# Shaping an antibody against a VapC family toxin

The surface covered by this antibody combines a largely hydrophobic patch, formed by helices, with neighboring loops that carry prolines and glutamates. It belongs to a VapC family toxin from a type II toxin-antitoxin system of Leptospiraceae. All structures here are modeled, so every effect on binding is a prediction and not a measurement.

Target sequence: MRTILLDTQIILWFLLEDPKLPPIIKELCKEDQVRLLFHQVSLWEIQIKYDLGKLPLPEMPGYFLVNACIQSGLEKSVMQDEAIFFLTRLPNIHRDPFDRLLLSHAMINGWEFATTDEILKKYPVRILENIKT

Starting antibody Fv: VH: QVQLVQSGAEVKKPGASVKVSCKAFGYTFTRHQIHWVRQAPGQGLEWVGWINLNSGETNYAQKFQGRVTMTRDTSISTAYMELSRLRSDDTAVYYCARLLLLAKAFDIWGQGTMVTVSS VL: DIQMTQSPSSVSASVGDRVTIACRASESISRVFNWYQQRPGKAPQLLIYAAANLYSGVPSRFSGSGSGTDFTLTINSLQPEDFATYYCQQTYREPYTFGGGTKLEIK

Predicted structure:
Amino acid sequence: MRTILLDTQIILWFLLEDPKLPPIIKELCKEDQVRLLFHQVSLWEIQIKYDLGKLPLPEMPGYFLVNACIQSGLEKSVMQDEAIFFLTRLPNIHRDPFDRLLLSHAMINGWEFATTDEILKKYPVRILENIKT
Amino acid sequence: QVQLVQSGAEVKKPGASVKVSCKAFGYTFTRHQIHWVRQAPGQGLEWVGWINLNSGETNYAQKFQGRVTMTRDTSISTAYMELSRLRSDDTAVYYCARLLLLAKAFDIWGQGTMVTVSS
Amino acid sequence: DIQMTQSPSSVSASVGDRVTIACRASESISRVFNWYQQRPGKAPQLLIYAAANLYSGVPSRFSGSGSGTDFTLTINSLQPEDFATYYCQQTYREPYTFGGGTKLEIK
């Protein structure tokens, strides 16, 4: 069983069937032995971007977004205290608090992390291999 | 490639039924709704209804209630629309389309199935 | 049911022109509104969703605007392949409804 945490951008590309979505993600979503996760932190980030007018969706995200994720075969993961505490152990590579929380959750749980962002790949996390757009 | 492939053209007499198939390729079939839209010759587009491919739940436009039945077979990634008690004004191209849930838009369309109803 | 009224029903234009197509909803539909292109003998193809979001792979010369009841599709610098019929659609409330279409013809 492989468990893969998706970064926020990957979630959006997945739900919108965006061609920028790395092909490996589509392949993995067909496999019974793979869990693709969306995290509560990404829900928070998307809500903020929507409220700021930076992410124009047809509806307010809320349960519209949660239901879209679940119906698309993604599994929800939630905030863990241990991941928050683990933030102090992360290298100071960049400042985005949403990315750092996602990375922290992936690291403490031993999950693979799916991202196309080269900066995030510098963290000591299991990066999903063969991810390219 | 991601695509929806529909069954071939049909010629029917009034009072008969027609069943159009829509087979999905290149994506996870059960994770989307399939909507049906028809277009009479030289006319615009008319929404018929949808089927949730996971649950089998359906919803039909009032105009078609009682005459349309939508089903699916998840083992072969295929959706079906059956329209009964055909009339000449049911002559149209029938499209299946995938609802992209987060966009609330039809991103992938089948090629269309011409159904001709004539005496 | 929400009525979608498109104008004009047809337009003739030359390559390089700027073309604007309008669509009006009979009641407010916020931004839950799409544009489709249908080339002769082909299925519709998504151009714009949520009123202004360009679908992936659609050329940047297409743009959409509007909210509430009034929506616009604009094609900047018309190309030969843009010769088609354009449909607006609301997905705010079922039954989903389309505009009557705008046929774009090249002079």
């Amino acid at each position: 069983m492989r468990t893969i945490l998706l970064d926020t951008q990957i979630i959006l590309w997945f739900l919108l069937e965006d061609p920028k979505l790395p092909p490996i993600i589509k392949e993995l979503c067909k496999e019974d032995q793979v869990r693709l996760l969306f995290h509560q932190v990404s829900l928070w980030e998307i809500q903020i971007k929507y409220d700021l007018g930076k992410l124009p969706l047809p509806e307010m995200p809320g349960y519209f977004l949660v239901n879209a994720c679940i119906q698309s075969g993604l599994e929800k993961s939630v905030m863990q205290d241990e991941a928050i505490f683990f933030l102090t152990r992360l290298p100071n590579i960049h400042r985005d608090p949403f990315d750092r929380l996602l990375l922290s959750h992936a690291m403490i749980n031993g999950w693979e992390f799916a991202t196309t962002d080269e900066i995030l790949k510098k963290y000591p996390v299991r990066i999903l291999e063969n991810i390219k757009t | 490639q991601v695509q929806l492939v529909q069954s071939g053209a049909e010629v029917k007499k009034p009072g008969a039924s027609v069943k159009v198939s829509c087979k999905a390729f290149g994506y996870t079939f059960t994770r989307h709704q399939i909507h049906w839209v028809r277009q009479a010759p030289g006319q615009g587009l008319e929404w018929v209804g949808w089927i949730n491919l996971n649950s089998g739940e359906t919803n039909y436009a009032q105009k078609f209630q009682g005459r349309v039945t939508m089903t699916r077979d998840t083992s072969i990634s295929t959706a079906y629309m059956e329209l009964s008690r055909l009339r000449s004004d049911d002559t149209a191209v029938y499209y299946c389309a995938r609802l992209l849930l987060l966009a609330k838009a039809f991103d992938i369309w089948g090629q269309g199935t011409m159904v001709t109803v004539s005496s | 049911d929400i009525q979608m009224t498109q104008s004009p029903s047809s337009v003739s234009a030359s390559v390089g022109d700027r073309v604007t197509i309008a669509c009006r909803a009979s009641e407010s539909i916020s931004r839950v509104f799409n544009w489709y292109q249908q080339r002769p003998g082909k299925a519709p193809q998504l151009l714009i969703y949520a009123a202004a979001n360009l679908y992936s792979g659609v050329p940047s010369r297409f743009s959409g605007s509007g909210s509430g009841t009034d929506f616009t599709l604009t094609i900047n610098s018309l190309q030969p392949e843009d010769f088609a019929t354009y449909y607006c659609q609301q997905t705010y409330r079922e039954p989903y409804t389309f505009g009557g279409g705008t046929k774009l013809e090249i002079k």

HC and LC mark residues of the antibody's heavy and light chains, and residues with neither prefix belong to the target. Numbering runs sequentially along each chain, without an antibody scheme.

At the start, HC L100, HC L101 and HC L102 of CDR-H3 cover the patch around target L15, L16, L57, F64 and A68. They are flanked by salt bridges from HC R98 to E17 and from HC K104 to E59. CDR-H1 reaches C29, S72 and G73, while the light chain rests against P19, P56 and P58. Each round makes substitutions in the incumbent, the best design so far, and is judged against it.

## Round 1: HC R98D + HC K104S

HC R98D + HC K104S is predicted to weaken binding greatly. The original side chains form salt bridges with target E17 and E59, and HC K104 also lies against P58 and F64. The variant cannot be placed reliably on the target, so its contacts are unknown. Aspartate plausibly repels E17, while serine lacks lysine's charge and reach, but the two effects cannot be separated.

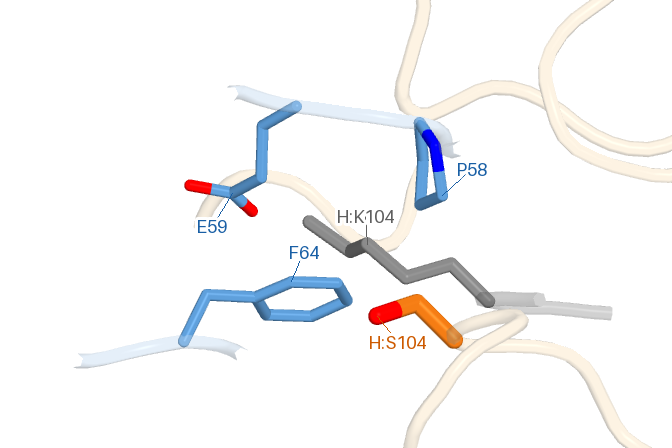
HC K104S beside target P58, E59 and F64, with the old side chain gray, the new one orange and target residues blue. Only one of the repeated predictions is pictured each time, with dashes for its possible hydrogen bonds; the discussion ignores those that don't recur across predictions.

## Round 2: HC R31H + LC A52T

With HC R31H + LC A52T, the design ranks about the same and is not kept. Histidine preserves arginine's hydrogen bond to the target S72 backbone and its contact with G73, but lets go of C29. A new hydrogen bond from HC N52 to Q71 may compensate. Neither residue at LC 52 makes lasting contact.

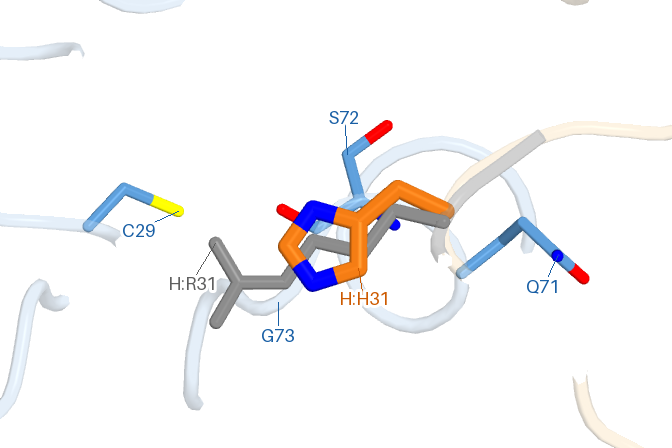
HC R31H with target C29, Q71, S72 and G73.

## Round 3: HC D107Q + LC Y49M

The pair HC D107Q + LC Y49M comes out behind in the prediction. Glutamine only grazes target L16 and E17, much as aspartate grazes E17. In the framework, methionine trades tyrosine's faint touch on L16 for packing against P56. Elsewhere, LC V32 gains contact with E59, and HC R98 stops packing against E17. Disturbance around E17 could be the cost, though either substitution may be responsible.

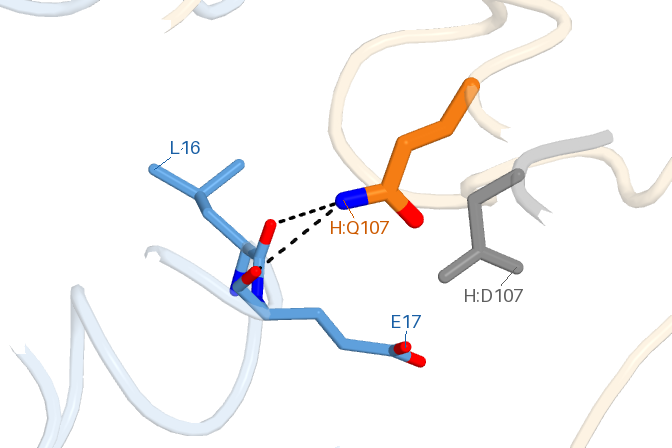
HC D107Q near target L16 and E17.

## Round 4: HC T28I + LC N53V

HC T28I + LC N53V is predicted to strengthen binding greatly, and both substitutions enter the incumbent. Where threonine hardly reaches target C29 and K30, isoleucine settles against them. Its larger nonpolar surface should suit a cysteine and the hydrocarbon stem of a lysine.

LC V53 gives up asparagine's hydrogen bond to the P56 backbone but stays against that proline. An exposed hydrogen bond is often worth little, because water offers a similar one. Better hydrophobic packing is plausible at both sites, and neither can take the credit alone.

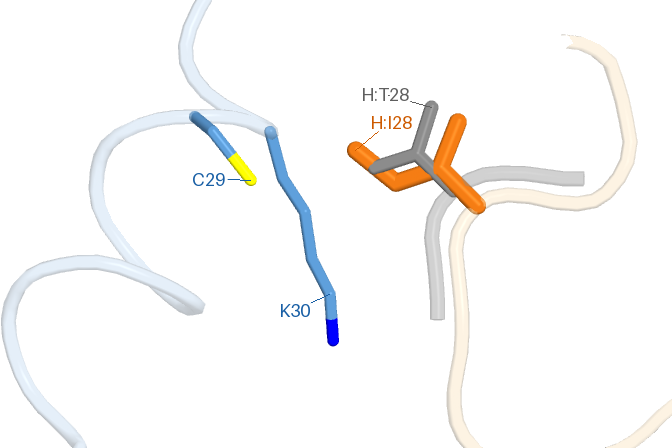
HC T28I with target C29 and K30.

## Round 5: HC R98K + HC D107N

After HC R98K + HC D107N, the antibody is more likely to bind, by the model, and becomes the incumbent. Lysine retains the salt bridge to target E17 without arginine's packing, and asparagine turns a marginal contact with E17 into a hydrogen bond. LC Y49 meanwhile loosens against L16.

Asparagine is about the size of aspartate, but it is neutral and can donate a hydrogen bond, which suits a neighboring glutamate. That may explain the gain, although the result belongs to the pair.

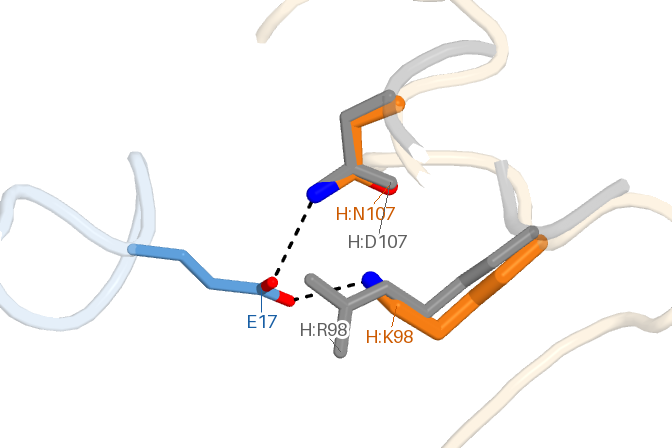
HC R98K + HC D107N around target E17.

## Round 6: HC L102M + LC Y49F

HC L102M + LC Y49F ranks far worse. Methionine keeps leucine's contacts with target L15, L16, L57 and F64 and extends to L65. Phenylalanine, lacking tyrosine's hydroxyl, brushes P56 instead of L16. HC Y27 gains C29, but HC I28 leaves C29 and K30, and HC K104 no longer lies against E59. These conservative substitutions seem to alter the fit well beyond their own positions.

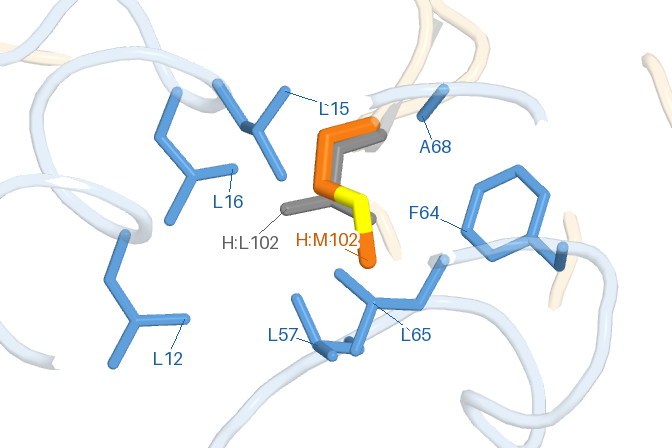
HC L102M among target L12, L15, L16, L57, F64, L65 and A68.

## Round 7: HC R31M + LC Y49V

The model finds HC R31M + LC Y49V much less likely to bind. Arginine rests on target S72 and G73, whereas methionine merely skims Q71. Valine sits against P56 in place of tyrosine's light contact with L16.

The whole antibody shifts: HC Y27 meets K30 and HC F29 meets F14 and K26, while HC I28 loses C29 and K30 and HC L101 loses A68. The new contacts apparently do not repay those lost.

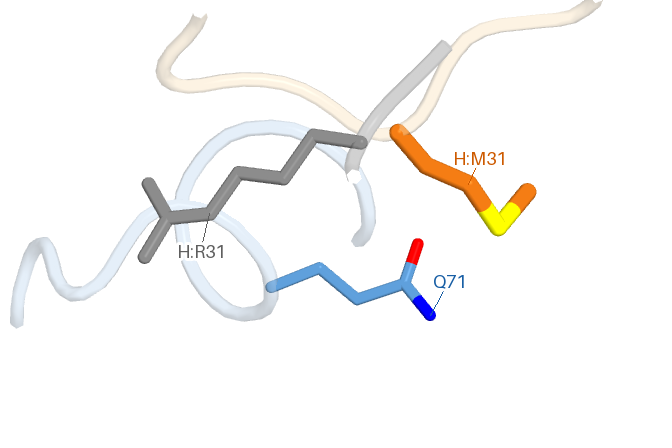
HC R31M near target Q71, with the old binder laid onto the new pose.

## Round 8: LC A52S

LC A52S leaves the prediction essentially unchanged, and the incumbent stays. Neither alanine nor serine holds a contact with the target, so the added hydroxyl presumably has no partner there.

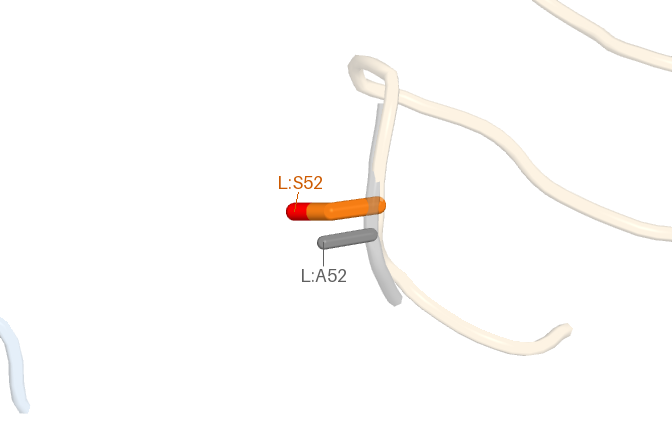
LC A52S, with no target residue close enough to draw.

## Round 9: LC Y49I + LC S56W

LC Y49I + LC S56W comes out far behind in the prediction. Tryptophan covers target D18 as well as serine's partner P19, and isoleucine grazes P56 instead of L16. HC L101 moves from Q71 to F64, LC A50 loses L57, and HC K104 loses its packing against E59.

The bulky tryptophan may unsettle the interface. However, every design that has replaced LC Y49 has ranked worse, which hints at a supporting role for this tyrosine, even though a second substitution is always present.

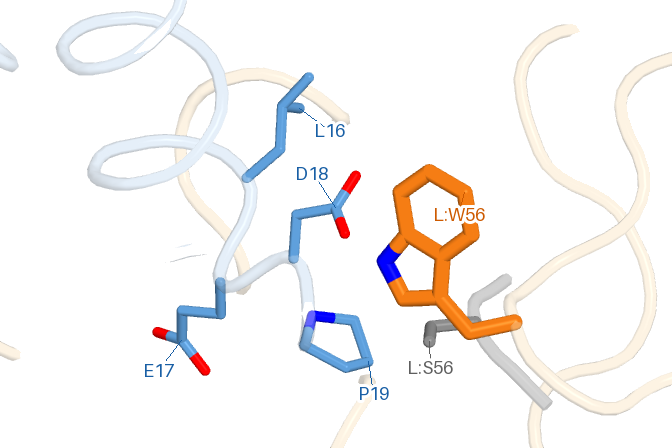
LC S56W beside target L16, E17, D18 and P19.

## Round 10: LC V32A

LC V32A is predicted to strengthen binding and is carried forward. Valine presses against target P58, whereas alanine forms a backbone-to-backbone hydrogen bond with it. Trimming the branched side chain probably lets the main chains approach more closely. LC Y49 also regains its packing against L16.

HC K104 loses packing against E59 but keeps the salt bridge. That packing loss alone is therefore unlikely to explain rounds 6 and 9.

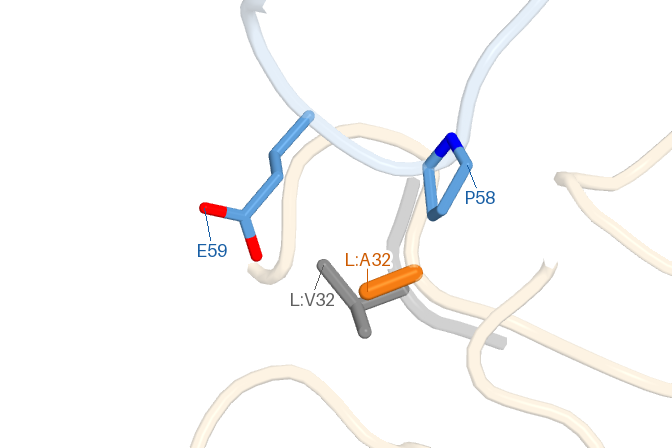
LC V32A with target P58 and E59.

## Round 11: LC A32H

With LC A32H, the design ranks far worse. Histidine contacts target P58 and E59 and hydrogen-bonds to E59, while HC L102 gains L65. Yet the backbone bond to P58 disappears, as does the salt bridge from HC K104 to E59. The ring appears to displace interactions worth more than its own. Across alanine, valine and histidine, the predictions favor the smallest side chain.

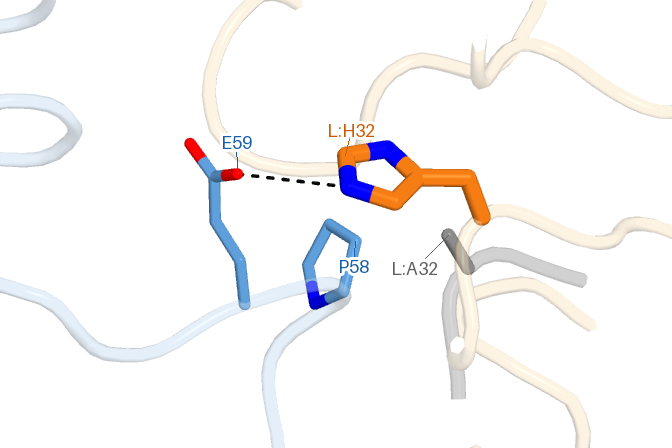
LC A32H with target P58 and E59.

## Round 12: HC L53P + LC S30E

HC L53P + LC S30E comes out level with the incumbent and is set aside. Neither residue at HC 53 engages the target steadily. Glutamate extends serine's faint contact with P58 to E59 and M60, and HC R31 gains a hydrogen bond to the S72 backbone. These additions bring no clear predicted benefit.

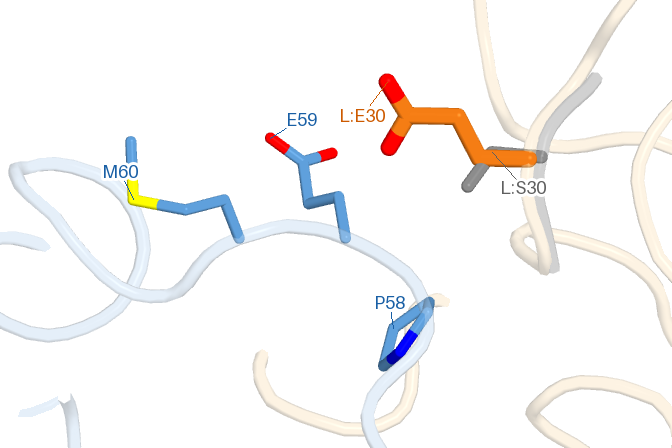
LC S30E near target P58, E59 and M60.

## Round 13: LC A52S

Tried on the updated incumbent, LC A52S again ranks about the same and is not retained. Serine now brushes target P56, where alanine has no stable contact, but the touch seems too slight to matter.

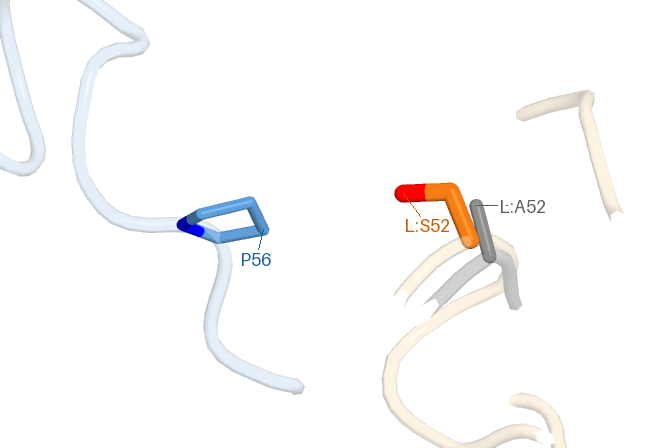
LC A52S near target P56.

## Round 14: HC L99F

Predicted binding hardly moves with HC L99F, so leucine stays. Although its CDR-H3 neighbors engage the target, neither residue at this position does so consistently. The extra hydrophobic surface probably has nothing on the target to cover.

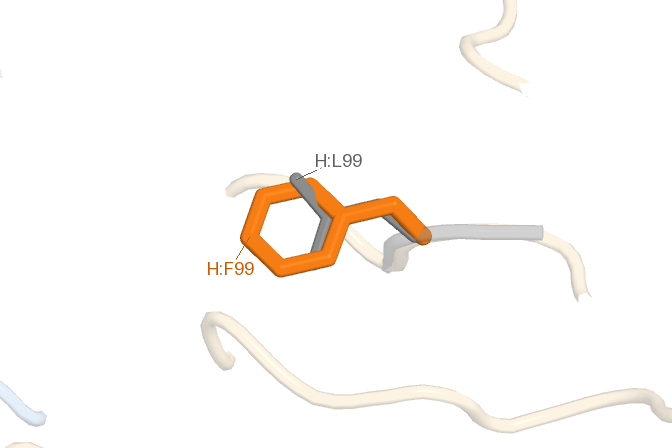
HC L99F, with no target residue near enough to show.

## Round 15: HC K98R + LC R93S

HC K98R + LC R93S is about as likely to bind, by the model, and the incumbent stands. Arginine and lysine both form the salt bridge with target E17, while LC 93 has no lasting contact before or after. Either positive residue seems adequate at HC 98, which points indirectly to HC D107N in round 5 without isolating it.

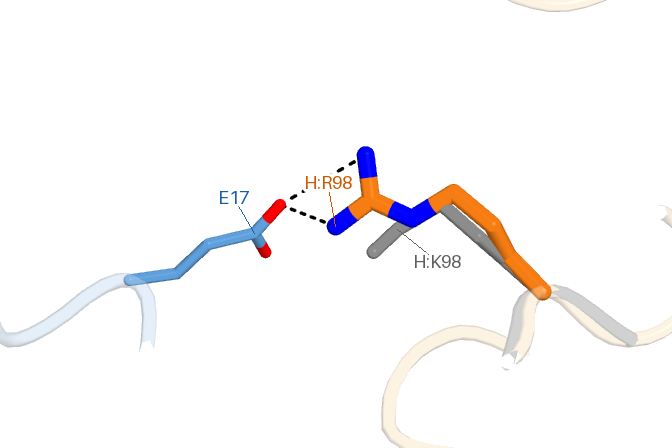
HC K98R beside target E17.

## Round 16: LC R31S

LC R31S makes no clear difference to the ranking and is not adopted. Serine lies against target P58 as arginine does, suggesting that this contact needs neither length nor charge. Elsewhere, HC F29 gains F14, K26 and C29, while HC I28 loses its packing and HC R31 its hydrogen bond at C29. These changes may cancel out.

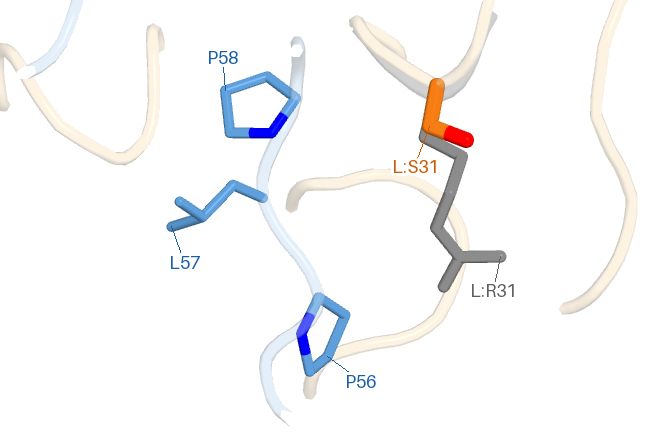
LC R31S with target P56, L57 and P58.

## Round 17: LC A52S + LC R93S

Together, LC A52S + LC R93S rank about even with the incumbent, which remains in place. LC S52 just reaches target P56, unlike alanine, and neither residue at LC 93 makes steady contact. This agrees with the earlier neutral results involving these substitutions.

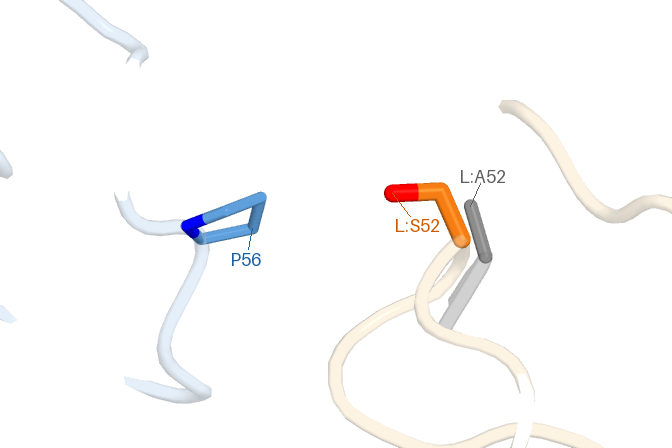
LC A52S beside target P56.

## The resulting design

The best design comes from round 10 and ranks far better than the start. It carries HC T28I + HC R98K + HC D107N + LC V32A + LC N53V, and its interface is predicted with confidence.

Final sequence: VH: QVQLVQSGAEVKKPGASVKVSCKAFGYIFTRHQIHWVRQAPGQGLEWVGWINLNSGETNYAQKFQGRVTMTRDTSISTAYMELSRLRSDDTAVYYCAKLLLLAKAFNIWGQGTMVTVSS VL: DIQMTQSPSSVSASVGDRVTIACRASESISRAFNWYQQRPGKAPQLLIYAAAVLYSGVPSRFSGSGSGTDFTLTINSLQPEDFATYYCQQTYREPYTFGGGTKLEIK

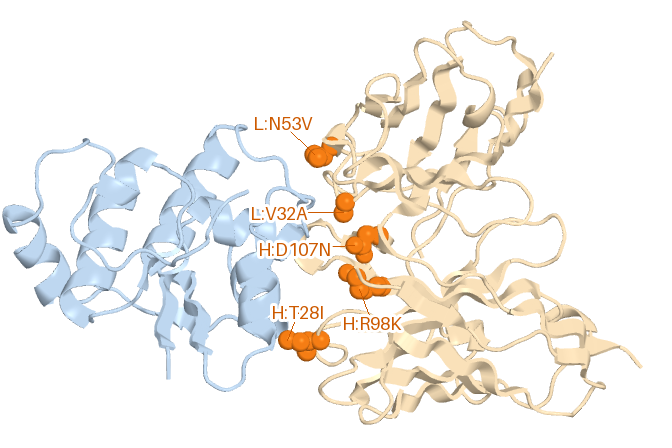
The final complex, with the target pale blue, the binder pale orange and side chains that differ from the start as orange spheres.

## What this target wants from a binder

The predictions favor a hydrophobic center with positive charges at its flanks. Leucines at HC 100 to 102 cover the patch around target L16 and F64, and HC K104 pairs with E59. Target E17 is best served by lysine or arginine at HC 98, together with hydrogen bonds from HC N107 and HC Y27.

Around that center, the favored design places branched nonpolar residues at HC 28, against C29 and K30, and at LC 53, against P56, although these are tested only together. A small residue at LC 32 appears to allow the backbone bond to P58. At HC 31, arginine or histidine maintains contact with S72 and G73.

The predictions argue against removing both flanking positive charges or putting a bulky residue at LC 32. Replacing LC Y49 also looks risky, as do the substitutions that accompany it: HC D107Q, HC L102M, HC R31M and LC S56W. Positions that stay clear of the target offer little, and added contacts do not improve predicted binding when they come at the expense of the established fit.